Reading a nanobody interface on ClpS, one change at a time

The surface to be covered on ClpS, the ATP-dependent Clp protease adapter protein, here from Cyanophyceae, is mostly helical, with a short stretch of loop. It mixes greasy side chains with polar and charged ones, so a binder needs both snug nonpolar contacts and a few well-placed polar partners. ClpS is known for handing certain substrates to the Clp protease for degradation.

Target sequence: MGTSVIDKSSTSTVRKHAPRYKVLLHNDDFNPMEYVVQVLMQTIAGMTQPQAVNIMMETHNSGVGLVITCALEHAEFYAETLCNNGLTSTIEPDE

The binder is a nanobody, a single antibody domain that usually makes most of its contacts through three loops, CDR1, CDR2 and CDR3.

Starting nanobody: EVQLVESGGGLVQAGGSLRLSCVASGITVETGFLAWYRQPPGNERDWVATIWLDAIAYADSVKGRFTVSRDNAKNTLYLQMNSLEPEDTATYYCWDYYRDIWGQGTLVTVSS

In silico complex, binder last:
């Protein structure tokens, strides 16, 4: 909830770390598991096949999986790209 | 005929180890999309681990304690379970994604 506190009493030259956002993947029964893995690897820089399989399996079994936590602009791009490829993805603040 | 048959379950003391086997017929383990699941008594089936080609993934609850491997010549998938805890007590199932086929399961009981 760091972003929920805009405190005017803060005089601030104090630099804050940029807010971070979780990119979430939501379960769907439409896409084959191989396609989900492929899209994750194509979308997220540096994602390995084992990481993508882990995220996909957590999403399948728990209903939601954490793809990555990153700055807002990257999170927006990742979620949009995942959705454009037919997956269901949202972002939310990391605290 | 497509079949998965688990074996190797039993009673083991906490801290112990056990190796489960899943022998496949009609499915090639080397190229399969296969997983281990477990169902604790009175609970839903939980994902344990997945193997697909060279990718192996584990649920957080078993990372570092369980290892998946396969023997392609015997067409068998293994689950090596180390540092077992009473919470690992469950019926363990082998699952094939492509055909949505489950084995009969093998019971693992971990006593304290």
């Amino acid at each position: 909830m760091g972003t929920s506190v805009i405190d005017k009493s803060s005089t601030s030259t104090v630099r804050k770390h940029a807010p971070r956002y979780k990119v979430l993947l939501h379960n769907d029964d439409f896409n084959p598991m191989e396609y989900v893995v492929q899209v994750l690897m194509q979308t997220i820089a540096g994602m390995t096949q084992p990481q993508a399989v882990n995220i996909m399996m957590e999403t399948h079994n728990s209903g939601v999986g954490l793809v990555i936590t990153c700055a807002l602009e990257h999170a927006e791009f990742y979620a949009e790209t995942l959705c454009n490829n037919g997956l269901t993805s949202t972002i939310e603040p990391d605290e | 005929e497509v079949q998965l048959v688990e074996s190797g379950g039993g009673l083991v003391q906490a801290g112990g180890s056990l190796r489960l086997s899943c022998v496949a017929s009609g499915i090639t383990v080397e190229t399969g999309f296969l997983a281990w699941y477990r169902q604790p008594p009175g609970n839903e089936r939980d994902w344990v681990a997945t193997i697909w080609l060279d990718a192996i993934a584990y649920a957080d609850s078993v990372k570092g304690r369980f290892t998946v491997s396969r023997d392609n010549a015997k067409n068998t998938l293994y689950l090596q379970m180390n540092s077992l805890e009473p919470e690992d007590t469950a019926t363990y199932y082998c699952w094939d994604y492509y055909r949505d086929i489950w084995g009969q399961g093998t019971l693992v009981t971990v006593s304290s």

Structures and binding effects alike come from a computer model, not from the bench, so whether any of these designs really binds is unknown. Residues are numbered sequentially along each chain, not by an antibody scheme.

On the target, M33, V37, V53, M56 and M57 supply the greasy part of the patch, while E34, Q49, N54, E58 and N61 supply much of the polar part. In the starting design, the binder's F33 in CDR1 rests on the target's M33 and M56. From CDR2, W52 covers E34 and V37, A55 sits against Q49 and P50, A57 meets V53 and N54, and the backbone of Y58 hydrogen-bonds to N54. From CDR3, the side chain of Y97 hydrogen-bonds to the backbone of M33, and Y98 hydrogen-bonds to E34. Framework residues Y37 and W47 reach N61 and its surroundings.

Each variant below is compared with the parent, the best design so far, and replaces it only by coming out ahead.

The first variant is R99G, in CDR3. In the parent, R99 has no steady contact with the target. The variant ranks level with the parent, which is kept. G99 makes no steady contact either, which probably explains why losing a large, charged side chain matters so little.

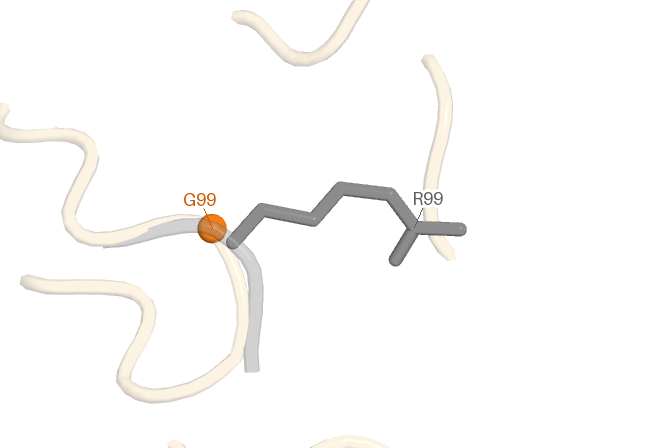
Close-up of R99G, with the old side chain gray and the new one orange; no target residue is close enough to be drawn. The close-ups each come from a single predicted structure, whose polar contacts are dashed; a bond that most other predictions lack is treated as absent in the text.

The next variant combines A57G+Y58A in CDR2 with Y97F in CDR3. The old residues touch V53 and N54 (A57), hydrogen-bond to N54 through the backbone (Y58), and hydrogen-bond to the backbone of M33 (Y97). The variant is predicted to destabilize the complex strongly. The model finds no placement it trusts, so there are no new contacts to read. Phenylalanine lacks tyrosine's hydroxyl, which may contribute, but three changes made together cannot be told apart.

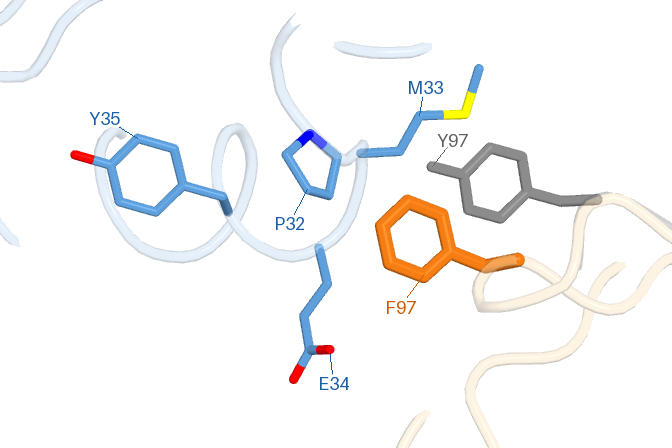
Close-up of Y97F, with target residues P32, M33, E34 and Y35.

F33K alters CDR1 alone, where F33 lies against the target's M33 and M56. By the model, this variant is much less likely to bind, and its position on the target is not reliably predicted. A likely reason is that lysine brings a positive charge to a spot lined by two nonpolar methionines.

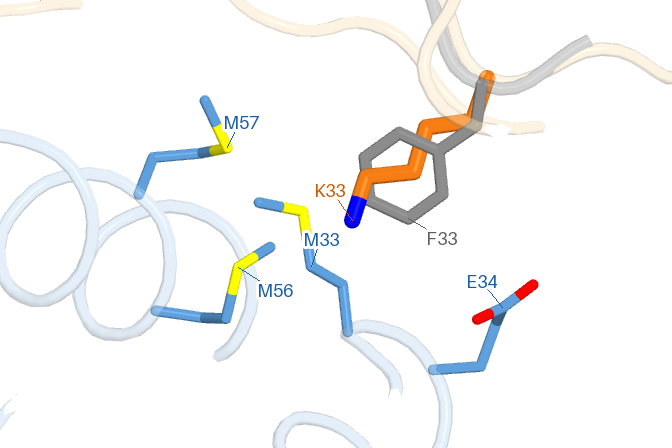
Close-up of F33K, laid onto the earlier design's pose, with target residues M33, E34, M56 and M57.

F33W tests the same position, and the same contacts with M33 and M56, with a different side chain. The variant ranks far higher and becomes the parent. W33 now covers M33, E34, V37, V53, M56 and M57 on the target, and the binder's W52 adds contacts with Q49 and V53. Tryptophan is larger than phenylalanine and still aromatic, so it can plausibly cover more of this greasy surface.

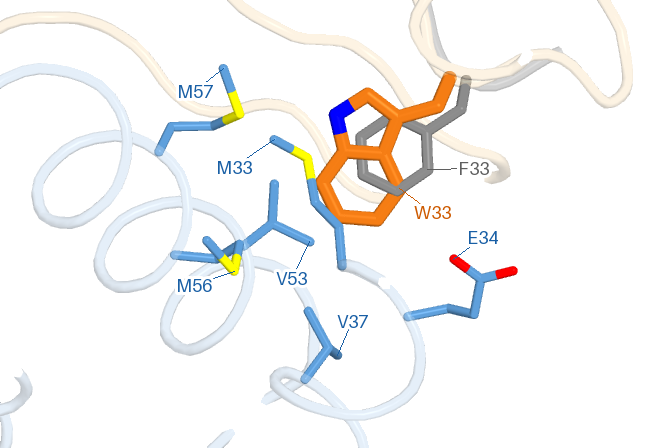
Close-up of F33W, with target residues M33, E34, V37, V53, M56 and M57.

W52F+Y58T+Y97L comes next. In the new parent, W52 lies on E34, Q49 and V53, the backbone of Y58 hydrogen-bonds to N54, and the side chain of Y97 hydrogen-bonds to the backbone of M33. The variant comes out far behind in the prediction, without a dependable pose. Leucine cannot make a side-chain hydrogen bond as tyrosine does, but the share of each change stays open.

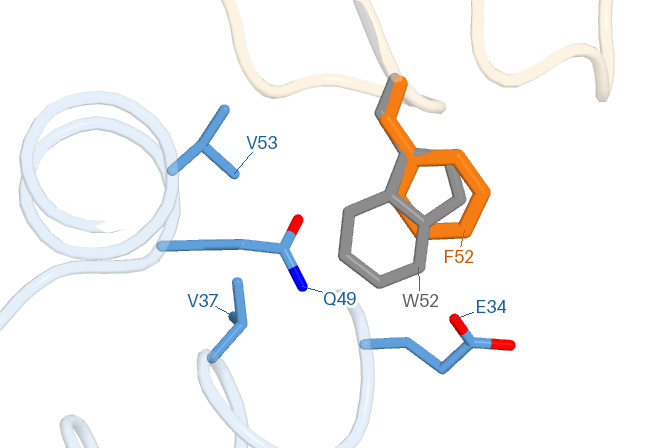
Close-up of W52F, laid onto the earlier design's pose, with target residues E34, V37, Q49 and V53.

L53D+A55E+Y98P changes two CDR2 residues and one in CDR3. L53 only grazes Q49, A55 sits against Q49, P50 and V53, and Y98, which hydrogen-bonds to E34 in the starting design, makes only marginal contact with it in this parent. The modelled interaction gets much weaker, and no trustworthy contacts emerge. Two new negative charges near a partly nonpolar surface may be costly, though the trio cannot be separated.

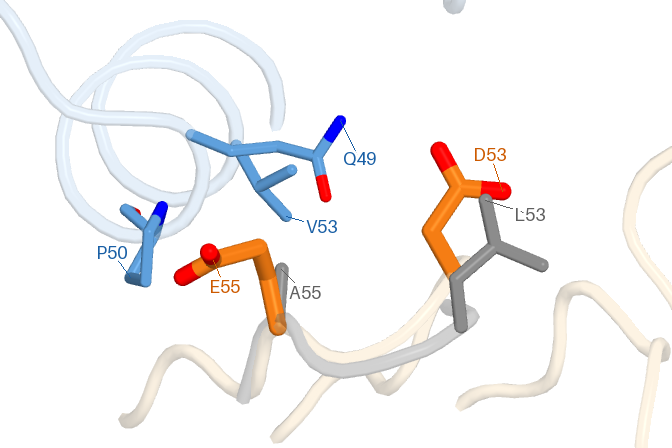
Close-up of A55E and L53D, laid onto the earlier design's pose, with target residues Q49, P50 and V53.

Y97R is a single change in CDR3, replacing the tyrosine that lies on M33 and hydrogen-bonds to its backbone. The variant ranks far lower, and its pose is too uncertain to show what R97 does. Arginine is charged and not aromatic, which probably suits the contact with the target's methionine less well.

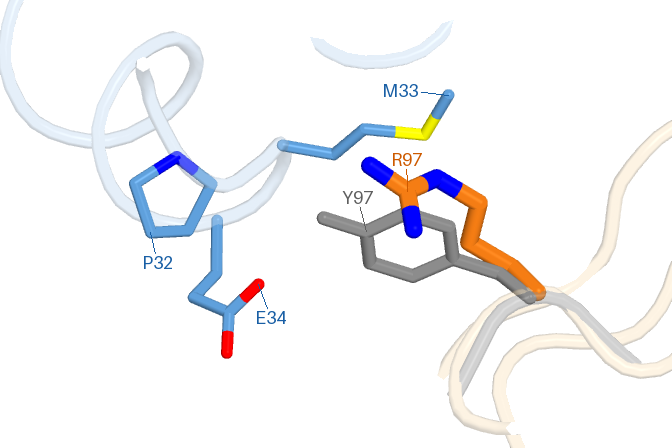
Close-up of Y97R, laid onto the earlier design's pose, with target residues P32, M33 and E34.

L53P takes the CDR2 leucine that barely reaches Q49 and changes nothing else. The variant is predicted to destabilize the complex by a wide margin, again with no reliable pose. So slight a contact hardly accounts for so large an effect; proline's rigid backbone may disturb the loop instead.

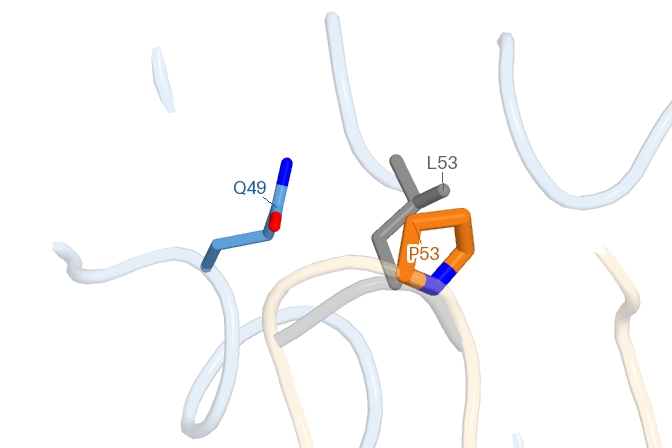
Close-up of L53P, laid onto the earlier design's pose, with target residue Q49.

A55L+Y58F+Y98S again spans CDR2 and CDR3. A55 touches Q49, P50 and V53, Y58 offers its backbone hydrogen bond to N54, and Y98 marginally meets E34. By the model, the variant is much less likely to bind, and its contacts cannot be read with confidence. Leucine is bulkier than alanine and may crowd the site, but the blame cannot be assigned from this variant alone.

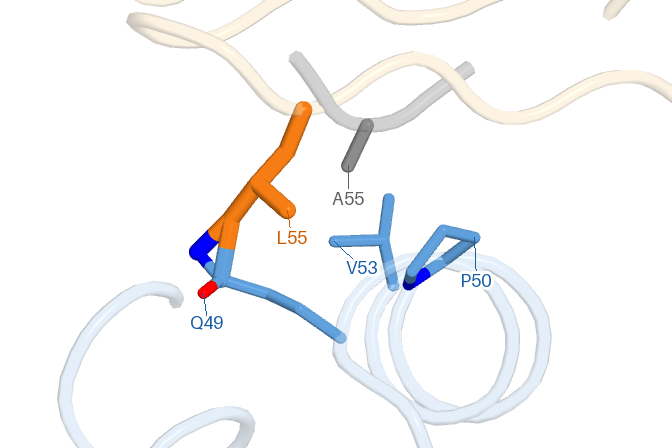
Close-up of A55L, with target residues Q49, P50 and V53.

A55K puts a long, charged side chain where A55 sits against Q49, P50 and V53. It falls far behind the parent in the prediction, and the model is unsure where the binder sits. Both the added length and the charge may be poorly suited to a spot that alanine fills closely.

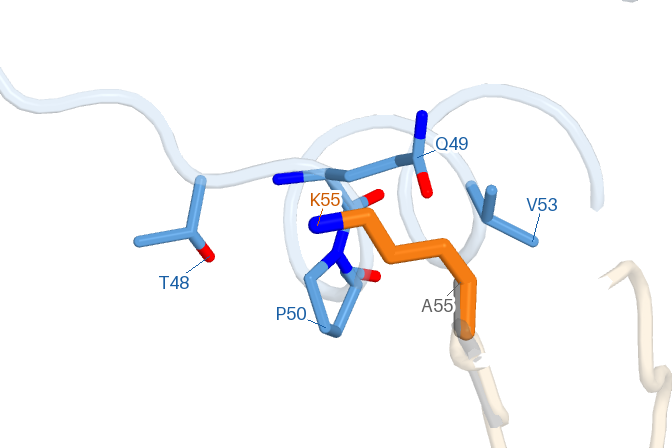
Close-up of A55K, laid onto the earlier design's pose, with target residues T48, Q49, P50 and V53.

A55L now appears alone, at the same contacts with Q49, P50 and V53. The modelled interaction becomes far weaker, with no settled pose. This change is therefore enough by itself to cause a large predicted loss. Since leucine is uncharged, size is the likelier problem here.

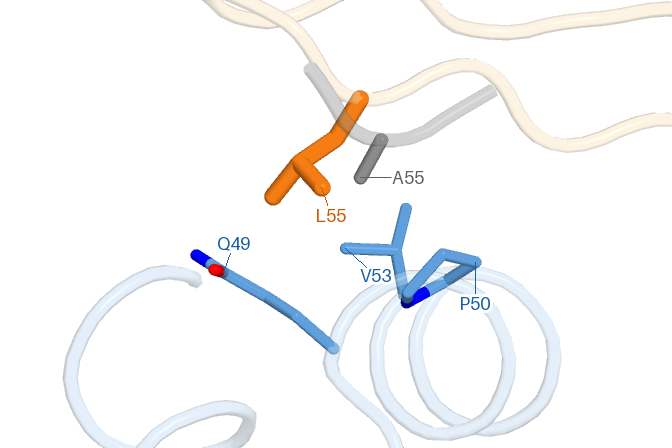
Close-up of A55L, with target residues Q49, P50 and V53.

W52F, too, is now tried alone. The parent's W52 covers E34, Q49 and V53. The variant ranks far below the parent, and no confident set of contacts replaces the old one. Phenylalanine keeps the aromatic character but is smaller, so it probably cannot cover as much of the target.

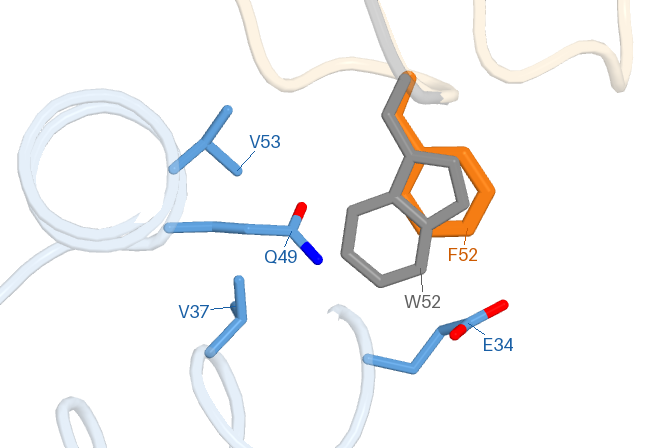
Close-up of W52F, with target residues E34, V37, Q49 and V53.

W33F+A55I+Y97F touches all three loops. W33 spans M33, E34, V37, V53, M56 and M57, A55 meets Q49, P50 and V53, and Y97 holds the backbone of M33. The variant is predicted to destabilize the complex severely, and its pose is not trustworthy. Less aromatic surface at 33, more bulk at 55 and a lost hydroxyl at 97 could each contribute; their shares are unknown.

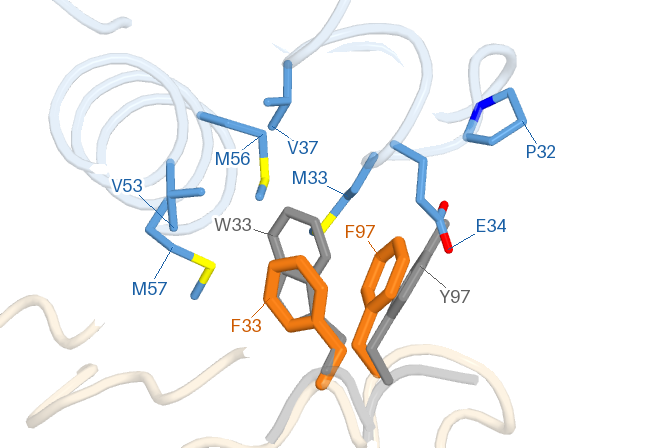
Close-up of W33F and Y97F, with target residues P32, M33, E34, V37, V53, M56 and M57.

W33M replaces the broad CDR1 tryptophan, with its six target contacts, by methionine. By the model, binding becomes much less likely. This time the contacts can be read: the new methionine reaches only the target's M33, W52 and A55 both lose V53, and W47 gains N54. Methionine is nonpolar but smaller and not aromatic, which fits the shrunken contact.

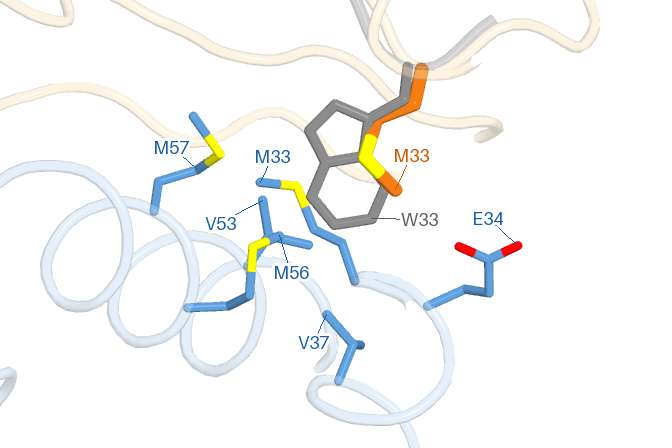
Close-up of W33M, with target residues M33, E34, V37, V53, M56 and M57.

W52M+A57V+Y58S lies wholly in CDR2. W52 covers E34, Q49 and V53, A57 touches V53 and N54, and Y58 hydrogen-bonds to N54 through its backbone. The variant comes out far behind. M52 only brushes V53 and S58 only brushes N54, while V57 keeps V53 and N54 and adds P50. W33 also loses V37, V53 and M57. The gain at 57 evidently does not offset the rest, and the smaller side chain at 52 is one plausible cause among three changes.

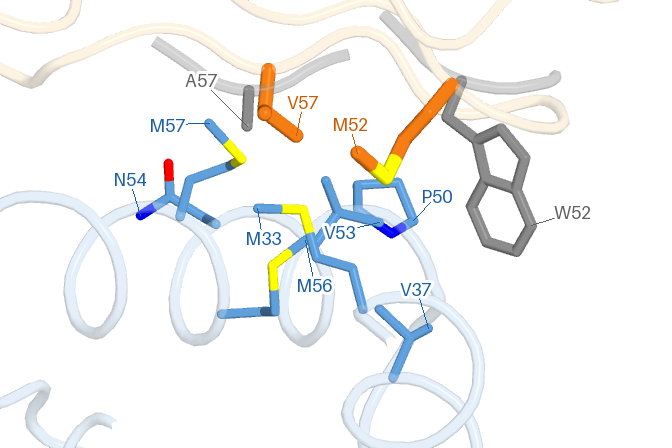
Close-up of W52M and A57V, with target residues M33, V37, P50, V53, N54, M56 and M57.

Y98H returns to CDR3, where the parent's Y98 has only a marginal contact with E34. The variant is predicted to stabilize the complex, a clear gain, and becomes the parent. H98 hydrogen-bonds to E34, while W52 loses its contact with V53. Histidine is polar and can carry a positive charge, so it plausibly suits the acidic E34.

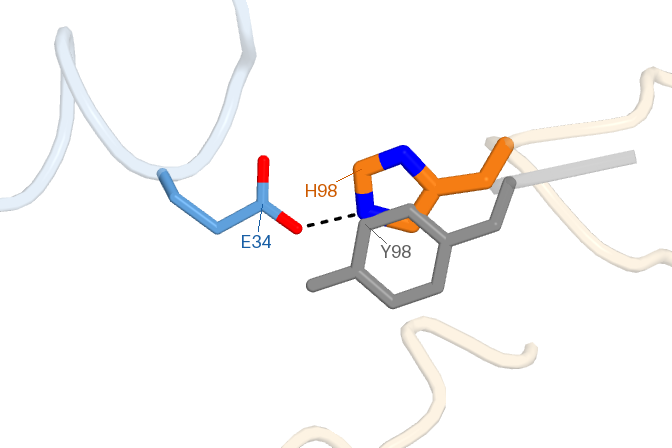
Close-up of Y98H, with target residue E34.

A55M changes the CDR2 alanine, which in this parent lies against Q49 and P50. The variant ranks far lower, with no dependable pose. Methionine is nonpolar but much larger than alanine, so crowding is again the simplest inference.

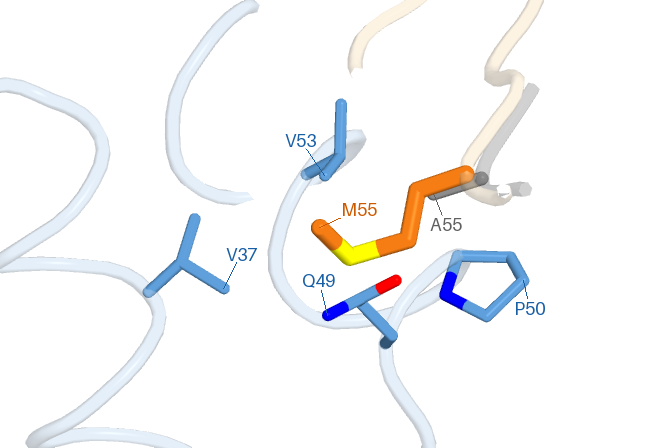
Close-up of A55M, laid onto the earlier design's pose, with target residues V37, Q49, P50 and V53.

T28D+I56T+A59P joins one CDR1 change to two in CDR2. T28 has no steady contact, I56 just reaches P50, and A59 just reaches E58. The variant comes out clearly ahead in the prediction and becomes the parent, carrying all three changes forward. Yet D28 still has no steady contact, and T56 and P59 touch the same residues as lightly as before. The contacts do not explain the gain, nor show which change matters.

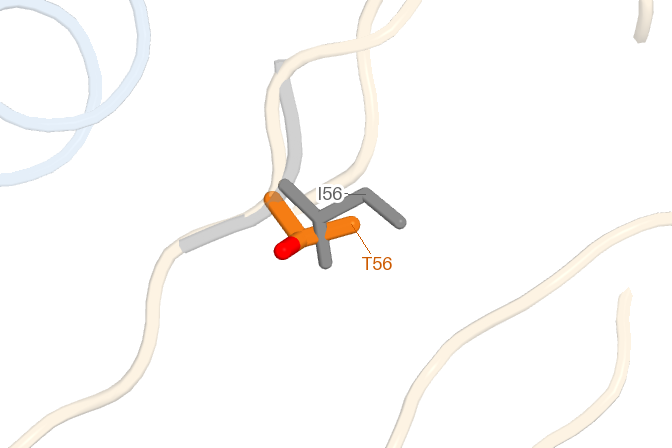
Close-up of I56T; no target residue is close enough to be drawn.

W95H is a single CDR3 change. W95 makes only light contact with M33, M57 and H60. The modelled interaction gets much weaker. H95 has no steady contact; Y97 gains M57 and H60 but loses its hydrogen bond to the backbone of M33, and W52 loses V37. Histidine is smaller and more polar than tryptophan, which may leave the neighbouring residues less well supported.

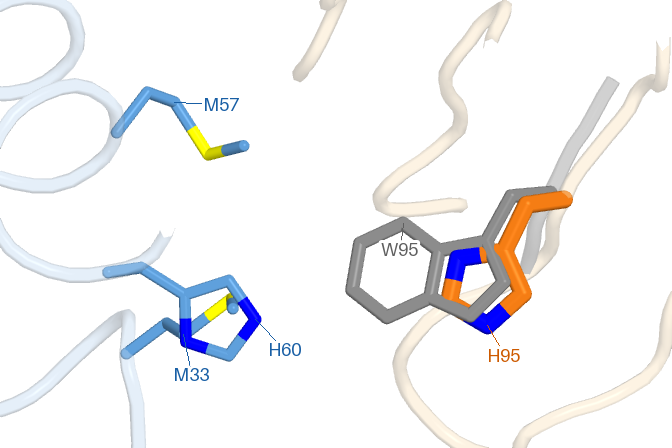
Close-up of W95H, with target residues M33, M57 and H60.

The parent therefore stays as it was, and it is the best design overall. It carries F33W, Y98H and T28D+I56T+A59P, and ranks far above the starting design.

Final nanobody: EVQLVESGGGLVQAGGSLRLSCVASGIDVETGWLAWYRQPPGNERDWVATIWLDATAYPDSVKGRFTVSRDNAKNTLYLQMNSLEPEDTATYYCWDYHRDIWGQGTLVTVSS

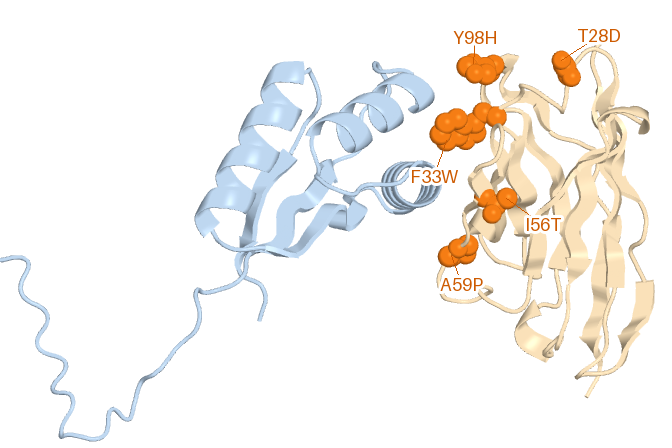
The whole final complex, with the target pale blue, the binder pale orange and the side chains that differ from the start shown as orange spheres.

What does this target want from a binder? The predictions favor a large aromatic side chain at binder position 33, above all tryptophan, to cover the greasy patch around the target's M33, V37, V53, M56 and M57. Lysine and methionine each fare far worse there. Tryptophan is also favored at 52, against E34, V37 and Q49, since phenylalanine alone costs a great deal, and at 95, where histidine does.

Position 55 calls for something small. Alanine fits against Q49, P50 and V53, whereas leucine, lysine and methionine each bring a large predicted loss on their own; glutamate and isoleucine fail only in company, so their own effects are less certain. At 53, leucine is better kept and proline avoided, even though the contact is slight.

For polar partners, the predictions favor tyrosine at 97, beside the backbone of M33, and histidine at 98, facing E34. Arginine at 97 is clearly disfavored; phenylalanine and leucine there, like proline and serine at 98, appear only in losing combinations. The same doubt covers 57 and 58, where the original alanine and tyrosine are the safer choice. Y37, W47 and T50 also contribute contacts but are never varied, so their importance is untested. Finally, changes at the margin can help, as T28D+I56T+A59P does, without the contacts saying why.